Designing a nanobody against a DUF1036 protein

The target is a DUF1036 domain-containing protein from Bacillales: MPFKFRNETNLTVWLAAAFYDPTCSSKWRKQGWFRMAPGQIITLWPGPATYSDVYFFARDTNETRKWEGNEYNVVLPLGYMGFSNGLEYYFDRCWGDPNTEPNKIRRGLIGIRATADDFTYPIR

The starting nanobody, numbered sequentially along its chain, is: EVQLQASGGGLVQAGGSLRLSCAASGRTSGLGAMAWFRQAPGKEREFVTAINLKGGQTSYTDSVKGRFTISRDNAKNTVYLEMNSLKPEDTAVYYCATTRGRSFPPFYLDDIYNYWGQGTQVTVSS

Co-folded model of the target and the binder:
């Protein structure tokens, strides 16, 4: 019954997501960078996808393509810039917690509302 | 694409009241939140209050709770800030901000807002 993303491109896609988390004081969590090879599916959470809204930003490694929207903005941490432009870096924190990394980007989000309990959003 | 016009600032004695307005124009469909931030001279910009334009939920920084009230008029694309029991420490330029969205993100983060007004000066004399 999960919320998933599928990379339907022929590119390596790096994805960051923000979603509801009542354990956060902000009530929102952000996670990334999820590396998605062409055709790869990732699971954001394994439970019912009926929770309505997920926000995301995605790009390929060299940012020849990006999936960027205008439904809020988020600050996303990066790692060492010599490794895939900082995208080889894991973060999982409440939205609103400090970003202590020396490298970070601010990006506009695309909002998704899941339409089923088992939901897969296609990155195309 | 969205323009914000903040107005209603001025000089007022401590204990007095002011009403600020923030009017949105341009491509206003889908706006999800409006907020007021303020910046006093030599200080960092700080969150004051926000309203969820979809559901009407409000949030306030602790120092203004009970004194300030945010409200909206969706028909006019305008948000108001009623400021009562004003104190000299409320002196600042007040900026309104907005962005699109459907959910309840952390409205207190200035990062999330795409569009900002020019600000209106509020000065509270002792």
């Amino acid at each position: 019954m999960p919320f998933k993303f599928r990379n339907e491109t022929n590119l390596t896609v790096w994805l960051a997501a923000a979603f509801y988390d009542p354990t956060c004081s902000s009530k929102w969590r952000k996670q990334g960078w999820f590396r998605m090879a062409p055709g790869q599916i990732i699971t954001l959470w394994p439970g019912p996808a009926t929770y309505s809204d997920v926000y995301f930003f995605a790009r390929d490694t060299n940012e020849t393509r990006k999936w960027e929207g205008n439904e809020y903005n988020v600050v996303l941490p990066l790692g060492y810039m010599g490794f895939s432009n900082g995208l080889e870096y894991y973060f999982d924190r409440c939205w609103g917690d400090p970003n202590t990394e020396p490298n970070k980007i601010r990006r506009g989000l695309i909002g998704i509302r899941a339409t089923a309990d088992d939901f897969t959003y296609p990155i195309r | 694409e969205v323009q914000l016009q903040a107005s209603g600032g001025g000089l007022v004695q401590a204990g007095g009241s002011l009403r600020l307005s923030c009017a949105a124009s341009g491509r206003t469909s889908g706006l999800g939140a409006m907020a007021w931030f303020r910046q006093a001279p030599g200080k960092e910009r700080e969150f004051v209050t926000a309203i969820n334009l979809k559901g009407g939920q409000t949030s306030y920084t602790d120092s203004v709770k009970g004194r300030f009230t945010i409200s909206r008029d969706n028909a006019k694309n305008t948000v108001y800030l009623e400021m009562n029991s004003l104190k000299p420490e409320d002196t600042a330029v007040y900026y309104c901000a907005t962005t699109r969205g459907r959910s309840f993100p952390p409205f207190y983060l200035d990062d999330i807002y795409n569009y900002w007004g020019q600000g209106t000066q509020v000065t509270v004399s002792s």

All structures and binding effects here are computed rather than measured.

The first trial puts serine in place of Pro105, in the binder's CDR3 loop. For binding, this is predicted to be very harmful compared with the reference, the best design so far, which for now is the starting nanobody. The proline rests against the target's Tyr72 and Trp95, whereas the serine variant cannot be placed on the target with confidence. A small polar side chain is probably a poor partner for these aromatic rings.

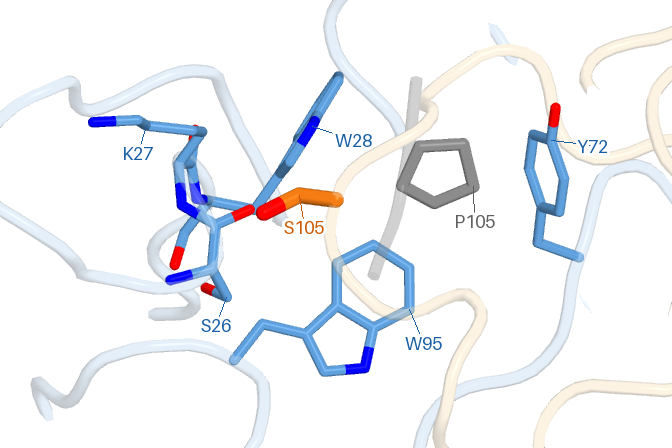
Serine in place of Pro105, laid onto the reference's pose, with the old side chain gray, the new one orange, and target residues Ser26, Lys27, Trp28, Tyr72 and Trp95 blue. Each close-up shows one of several predicted models, with close polar atoms joined by dashes; some don't hold up in repeat predictions, and the text doesn't count them.

If serine is put in place of Arg100, also in CDR3, the nanobody is expected to bind far worse. The arginine lies against the target's Asn70, while its backbone hydrogen-bonds to the backbone of target Tyr72. Serine could in principle make that bond too, yet no reliable pose emerges, which suggests that the long side chain matters in its own right.

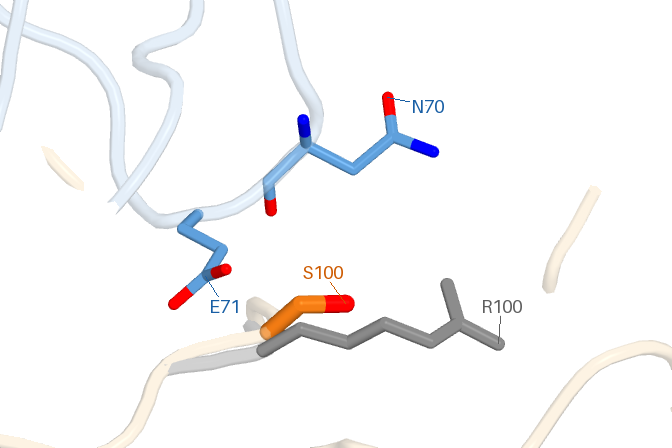
Serine in place of Arg100, with target residues Asn70 and Glu71.

The next variant has proline in place of Ser103, and its predicted binding is far weaker than the reference's. This CDR3 serine nestles against the target's Trp28 and Tyr55, hydrogen-bonding to Asp53 and Tyr55 through its hydroxyl and to Tyr55 and Tyr72 through its backbone. Proline has neither a hydroxyl nor a backbone NH, which may be why the variant finds no convincing fit.

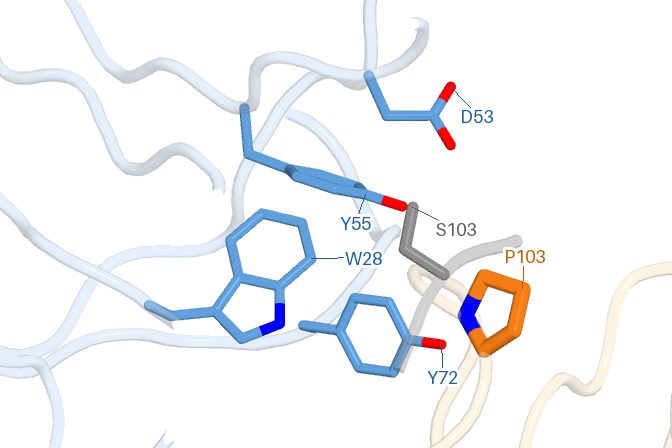
Proline in place of Ser103, laid onto the reference's pose, with target residues Trp28, Asp53, Tyr55 and Tyr72.

The effect of phenylalanine in place of Pro105 on computed binding is strongly negative. An aromatic ring might seem a natural partner for the target's Tyr72 and Trp95, which the proline touches, but the binder's placement becomes uncertain. Phenylalanine is much larger than proline, and a likely reading is that there is too little room for it.

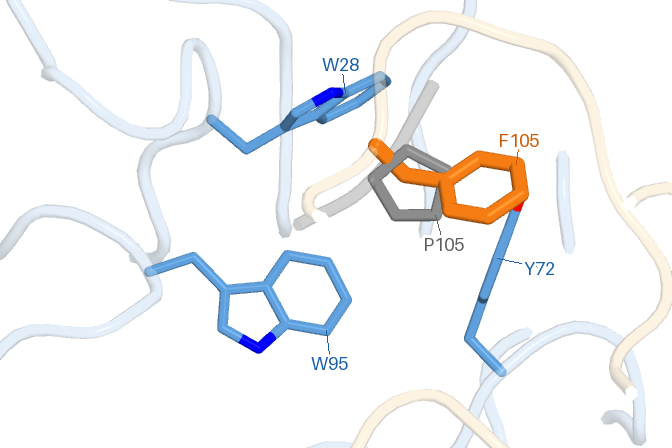
Phenylalanine in place of Pro105, with target residues Trp28, Tyr72 and Trp95.

For phenylalanine in place of Ser103 together with serine in place of Pro106, the predicted outcome against the reference is a loss. The first substitution removes the hydroxyl that bonds to the target's Asp53 and Tyr55. The second removes a rigid ring seated against the target's Ser26, Trp28 and Trp95. The variant has no dependable pose, and either change could be responsible.

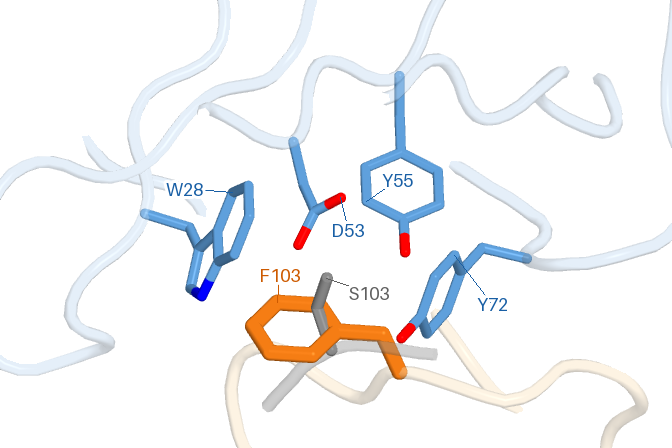
Phenylalanine in place of Ser103, with target residues Trp28, Asp53, Tyr55 and Tyr72.

If the binder takes on leucine in place of Pro105, its engagement with the target is predicted to be severely impaired. Proline's contacts with the target's Tyr72 and Trp95 give way to an ill-defined complex. Leucine is nonpolar, so greasiness alone seems insufficient here. Its side chain reaches farther from the backbone than proline's and may crowd the rings.

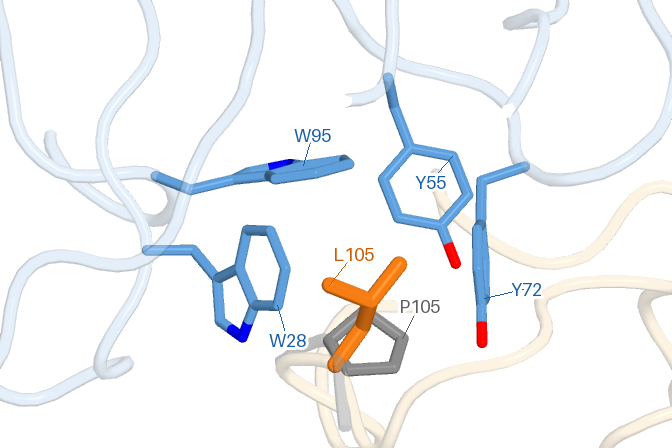
Leucine in place of Pro105, with target residues Trp28, Tyr55, Tyr72 and Trp95.

Farther along CDR3, glutamine in place of Asp111 is very harmful to modelled binding. The aspartate touches the target's Val75, and its backbone hydrogen-bonds to the target's Arg106. With glutamine, no clear binding arrangement appears. Losing a negative charge near that arginine is a possible cause, although the reference shows no salt bridge between them.

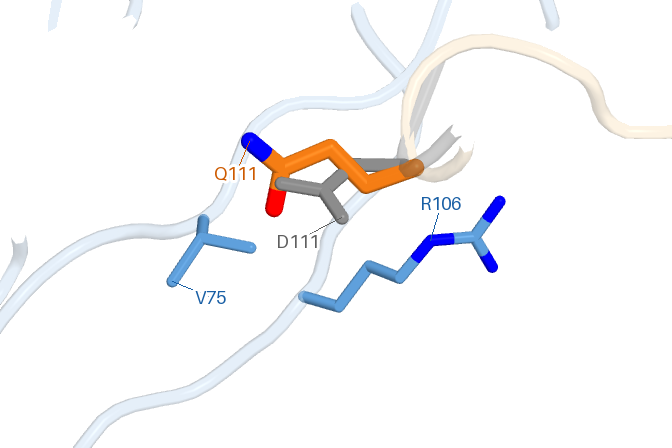
Glutamine in place of Asp111, laid onto the reference's pose, with target residues Val75 and Arg106.

If proline goes in place of Ile112, the nanobody is predicted to bind worse. The isoleucine leans its side chain on the target's Tyr72 and Trp95, while its backbone hydrogen-bonds with Asn73 in a target strand. Proline lacks the NH used in strand-like pairing and restricts the backbone's shape, so it could disturb both roles. The variant's pose is too uncertain to confirm this.

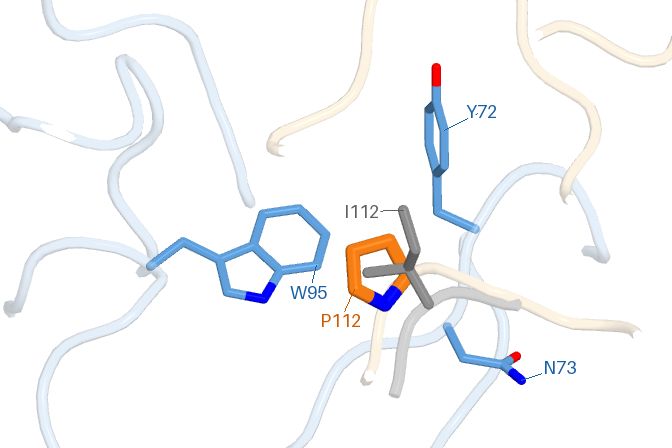
Proline in place of Ile112, with target residues Tyr72, Asn73 and Trp95.

The next trial assesses arginine in place of Gly55, in the binder's CDR2, along with leucine in place of Phe104, in CDR3. Computed binding is much weaker than the reference's. The glycine has no lasting contact with the target, and the phenylalanine bonds to target Trp28 only through its backbone. These contacts do not explain why the variant lacks a trustworthy pose, and neither substitution can be singled out.

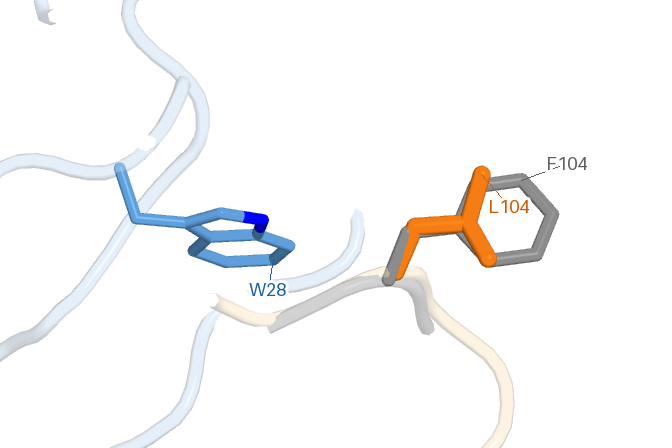
Leucine in place of Phe104, with target residue Trp28.

The joint effect of tryptophan in place of Arg100 and isoleucine in place of Leu109 on predicted binding is sharply negative. In the reference, the arginine meets target Asn70 and the leucine covers Trp95 and Gly96 in a target loop. The variant cannot be positioned reliably. A bulky ring may be a poor stand-in for flexible, charged arginine, but the altered branching at position 109 could also contribute.

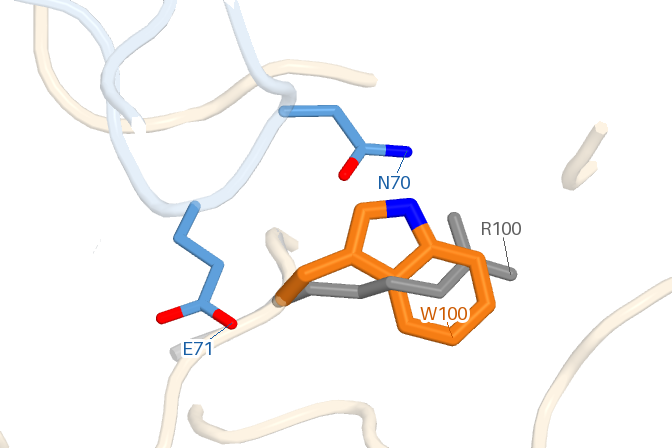
Tryptophan in place of Arg100, with target residues Asn70 and Glu71.

For methionine in place of Asp111, the computed binding outcome relative to the reference is a large loss. Methionine might be expected to suit the nonpolar target Val75, which the aspartate touches, but no well-defined complex results. Like glutamine, it is both longer than aspartate and uncharged, so the missing charge is again a plausible cause.

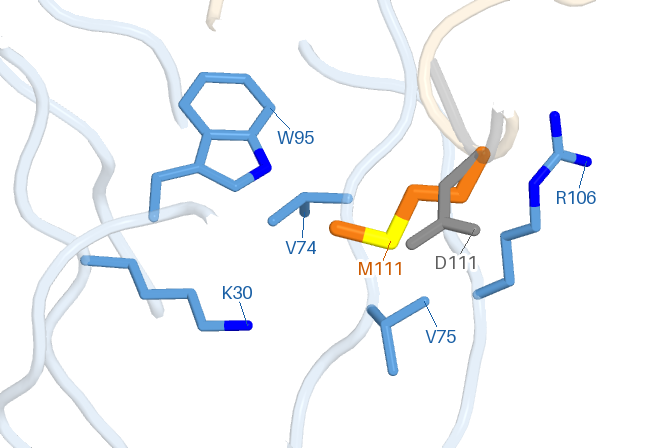
Methionine in place of Asp111, laid onto the reference's pose, with target residues Lys30, Val74, Val75, Trp95 and Arg106.

If the binder takes on valine in place of Pro105, its engagement with the target is predicted to be greatly enhanced. Valine keeps the contacts with the target's Tyr72 and Trp95 and also reaches Trp28. Nearby, the backbone of binder Arg102 gains a hydrogen bond to target Tyr72, while that of binder Ser103 loses its bond to target Tyr55.

Taken with serine, phenylalanine and leucine, this suggests an aromatic pocket that accepts a compact, nonpolar side chain. Valine is close to proline in size and branches right next to the backbone, so it can plausibly fill the space without leucine's extra reach. This variant becomes the reference.

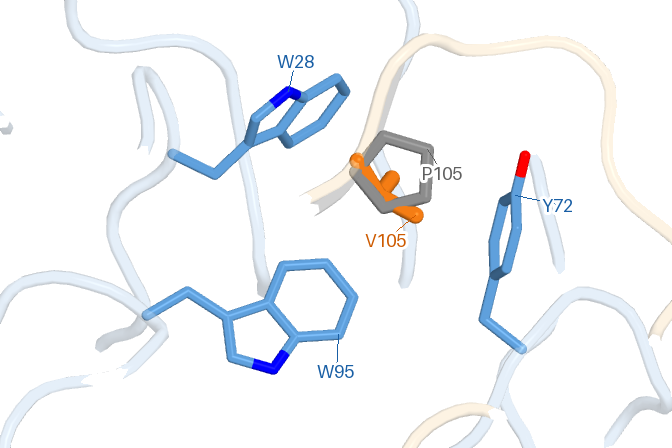
Valine in place of Pro105, with target residues Trp28, Tyr72 and Trp95.

In the binder's CDR1, valine in place of Ala33 is beneficial for predicted binding. Neither residue makes a persistent contact with the target, so the interface offers no direct explanation. The larger side chain might help support the binding loop from within the nanobody, but that is conjecture. Val33 joins Val105 in the reference.

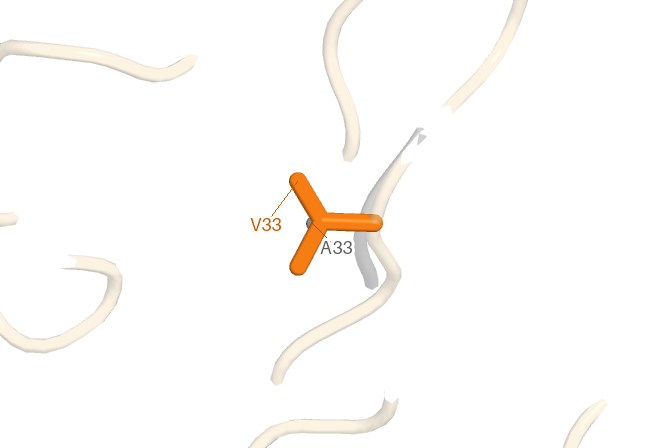
Valine in place of Ala33, with no target residue close enough to be drawn.

If glycine is put in place of Ser103, the nanobody is expected to bind worse. Glycine's backbone bonds to the target's Tyr55 and Tyr72, but serine's side-chain bonds to Asp53 and Tyr55 disappear, along with its packing against Trp28 and Tyr55. Elsewhere, binder Val105 now touches target Tyr55 and binder Phe107 touches target Tyr72. Binder Arg100 loses a contact it makes with target Glu71 in the reference, and binder Asn114 loses a bond to the backbone of target Asn70. The new packing apparently cannot make up for the missing hydroxyl and these other losses.

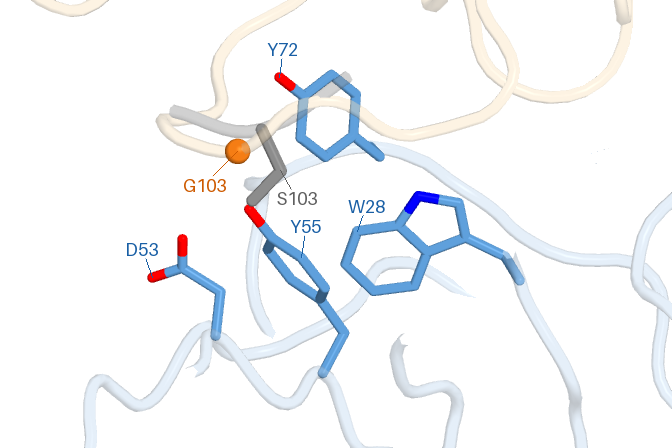
Glycine in place of Ser103, with target residues Trp28, Asp53, Tyr55 and Tyr72.

The next variant carries valine in place of Arg100, and its modelled binding is far weaker than the reference's. The backbone bond with target Tyr72 survives, but the short side chain no longer lies against the target's Asn70 and Glu71. As with serine at this position, the backbone alone seems insufficient. Arginine's reach, and perhaps its positive charge near an acidic residue, probably account for the difference.

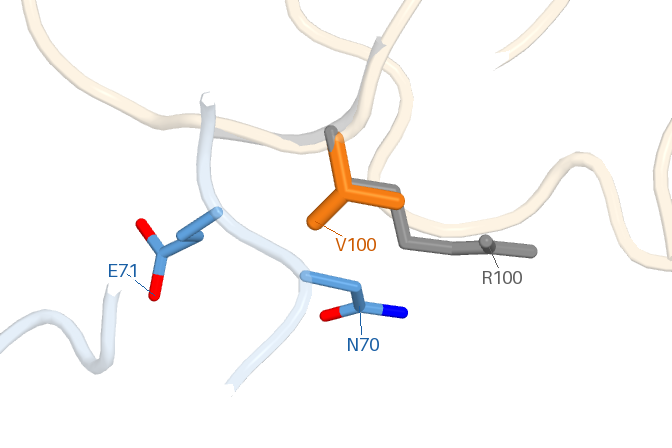
Valine in place of Arg100, with target residues Asn70 and Glu71.

The combined effect of aspartate in place of Phe104 and glutamate in place of Asp111 on predicted binding is positive. Asp104 makes the same backbone bond to target Trp28 as the phenylalanine. Glu111 retains the contacts with the target's Val75 and Arg106, and adds packing against Val74 and hydrogen bonds to Trp95 and the Val75 backbone. Binder Arg100 stops touching target Glu71, so that particular contact appears dispensable.

Glutamate extends aspartate's reach while keeping the charge that glutamine and methionine lack. That is an appealing explanation, but neither substitution is tested alone, so the gain belongs to the pair. Both are carried into the reference.

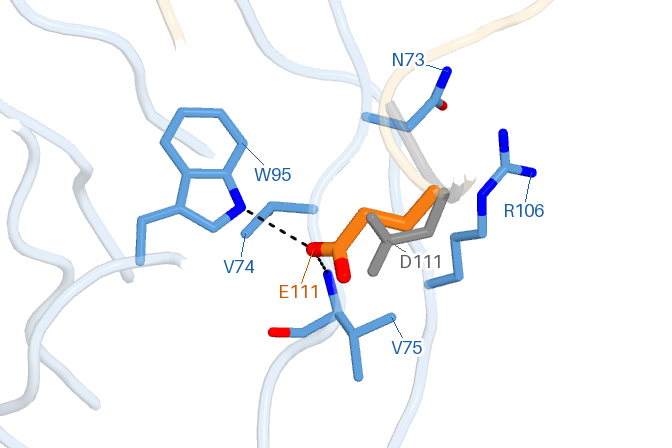
Glutamate in place of Asp111, with target residues Asn73, Val74, Val75, Trp95 and Arg106.

For tryptophan in place of Ser103, the predicted binding outcome against the reference is a heavy loss. Serine's network with the target's Trp28, Asp53, Tyr55 and Tyr72 vanishes, and tryptophan finds no stable contact of its own. Binder Arg100 lets go of target Asn70 and Tyr72, and binder Thr99 trades its packing against target Tyr72 for a bond to the Glu71 backbone. A new salt bridge from binder Arg102 to target Asp53 does not compensate. The large ring probably cannot fit where serine sits and displaces the loop.

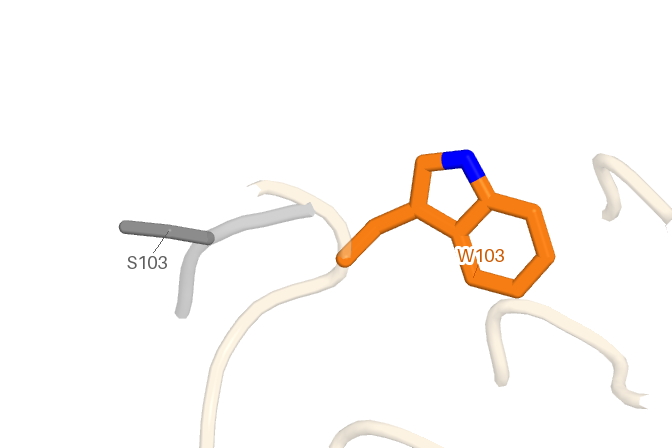
Tryptophan in place of Ser103, with the reference binder laid onto the new pose and no target residue near enough to be drawn.

The best design overall carries Val33, Asp104, Val105 and Glu111. It has a confidently modelled interface and is predicted to bind far better than the starting nanobody.

Its sequence is: EVQLQASGGGLVQAGGSLRLSCAASGRTSGLGVMAWFRQAPGKEREFVTAINLKGGQTSYTDSVKGRFTISRDNAKNTVYLEMNSLKPEDTAVYYCATTRGRSDVPFYLDEIYNYWGQGTQVTVSS

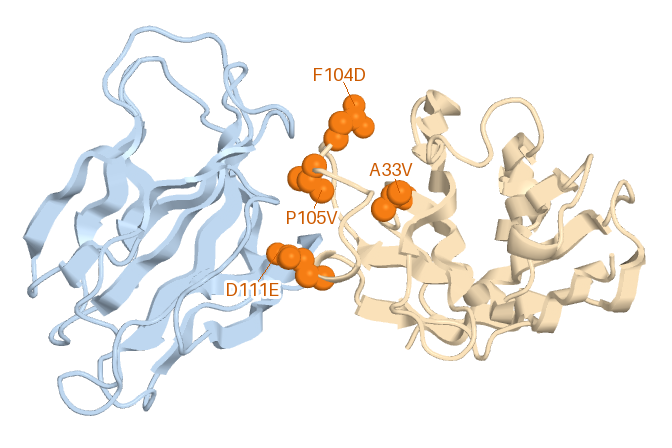
The whole final complex, with the target pale blue, the binder pale orange, and the side chains that differ from the start as orange spheres.

For this target, the predictions favor a CDR3 that fits closely against the target's aromatic Trp28, Tyr55, Tyr72 and Trp95 and pairs its backbone with the strand at Tyr72 and Asn73. Binder position 105 calls for a compact nonpolar side chain, with valine the best of those tried. Position 103 suits serine, which is small and offers a hydroxyl to the target's Asp53 and Tyr55. Position 100 does best with long, positively charged arginine beside target Asn70.

At binder position 111, the predictions favor an acid near the target's Val75 and Arg106, with glutamate doing well in combination with binder Asp104. The binder's Pro106, Leu109 and Ile112 complete the nonpolar packing around target Trp95, and its Val33 helps without steadily touching the target.

The choices to avoid, by the same predictions, are serine or the larger leucine and phenylalanine at 105, glycine, proline or bulky rings at 103, short side chains at 100, uncharged replacements at 111, and proline at 112.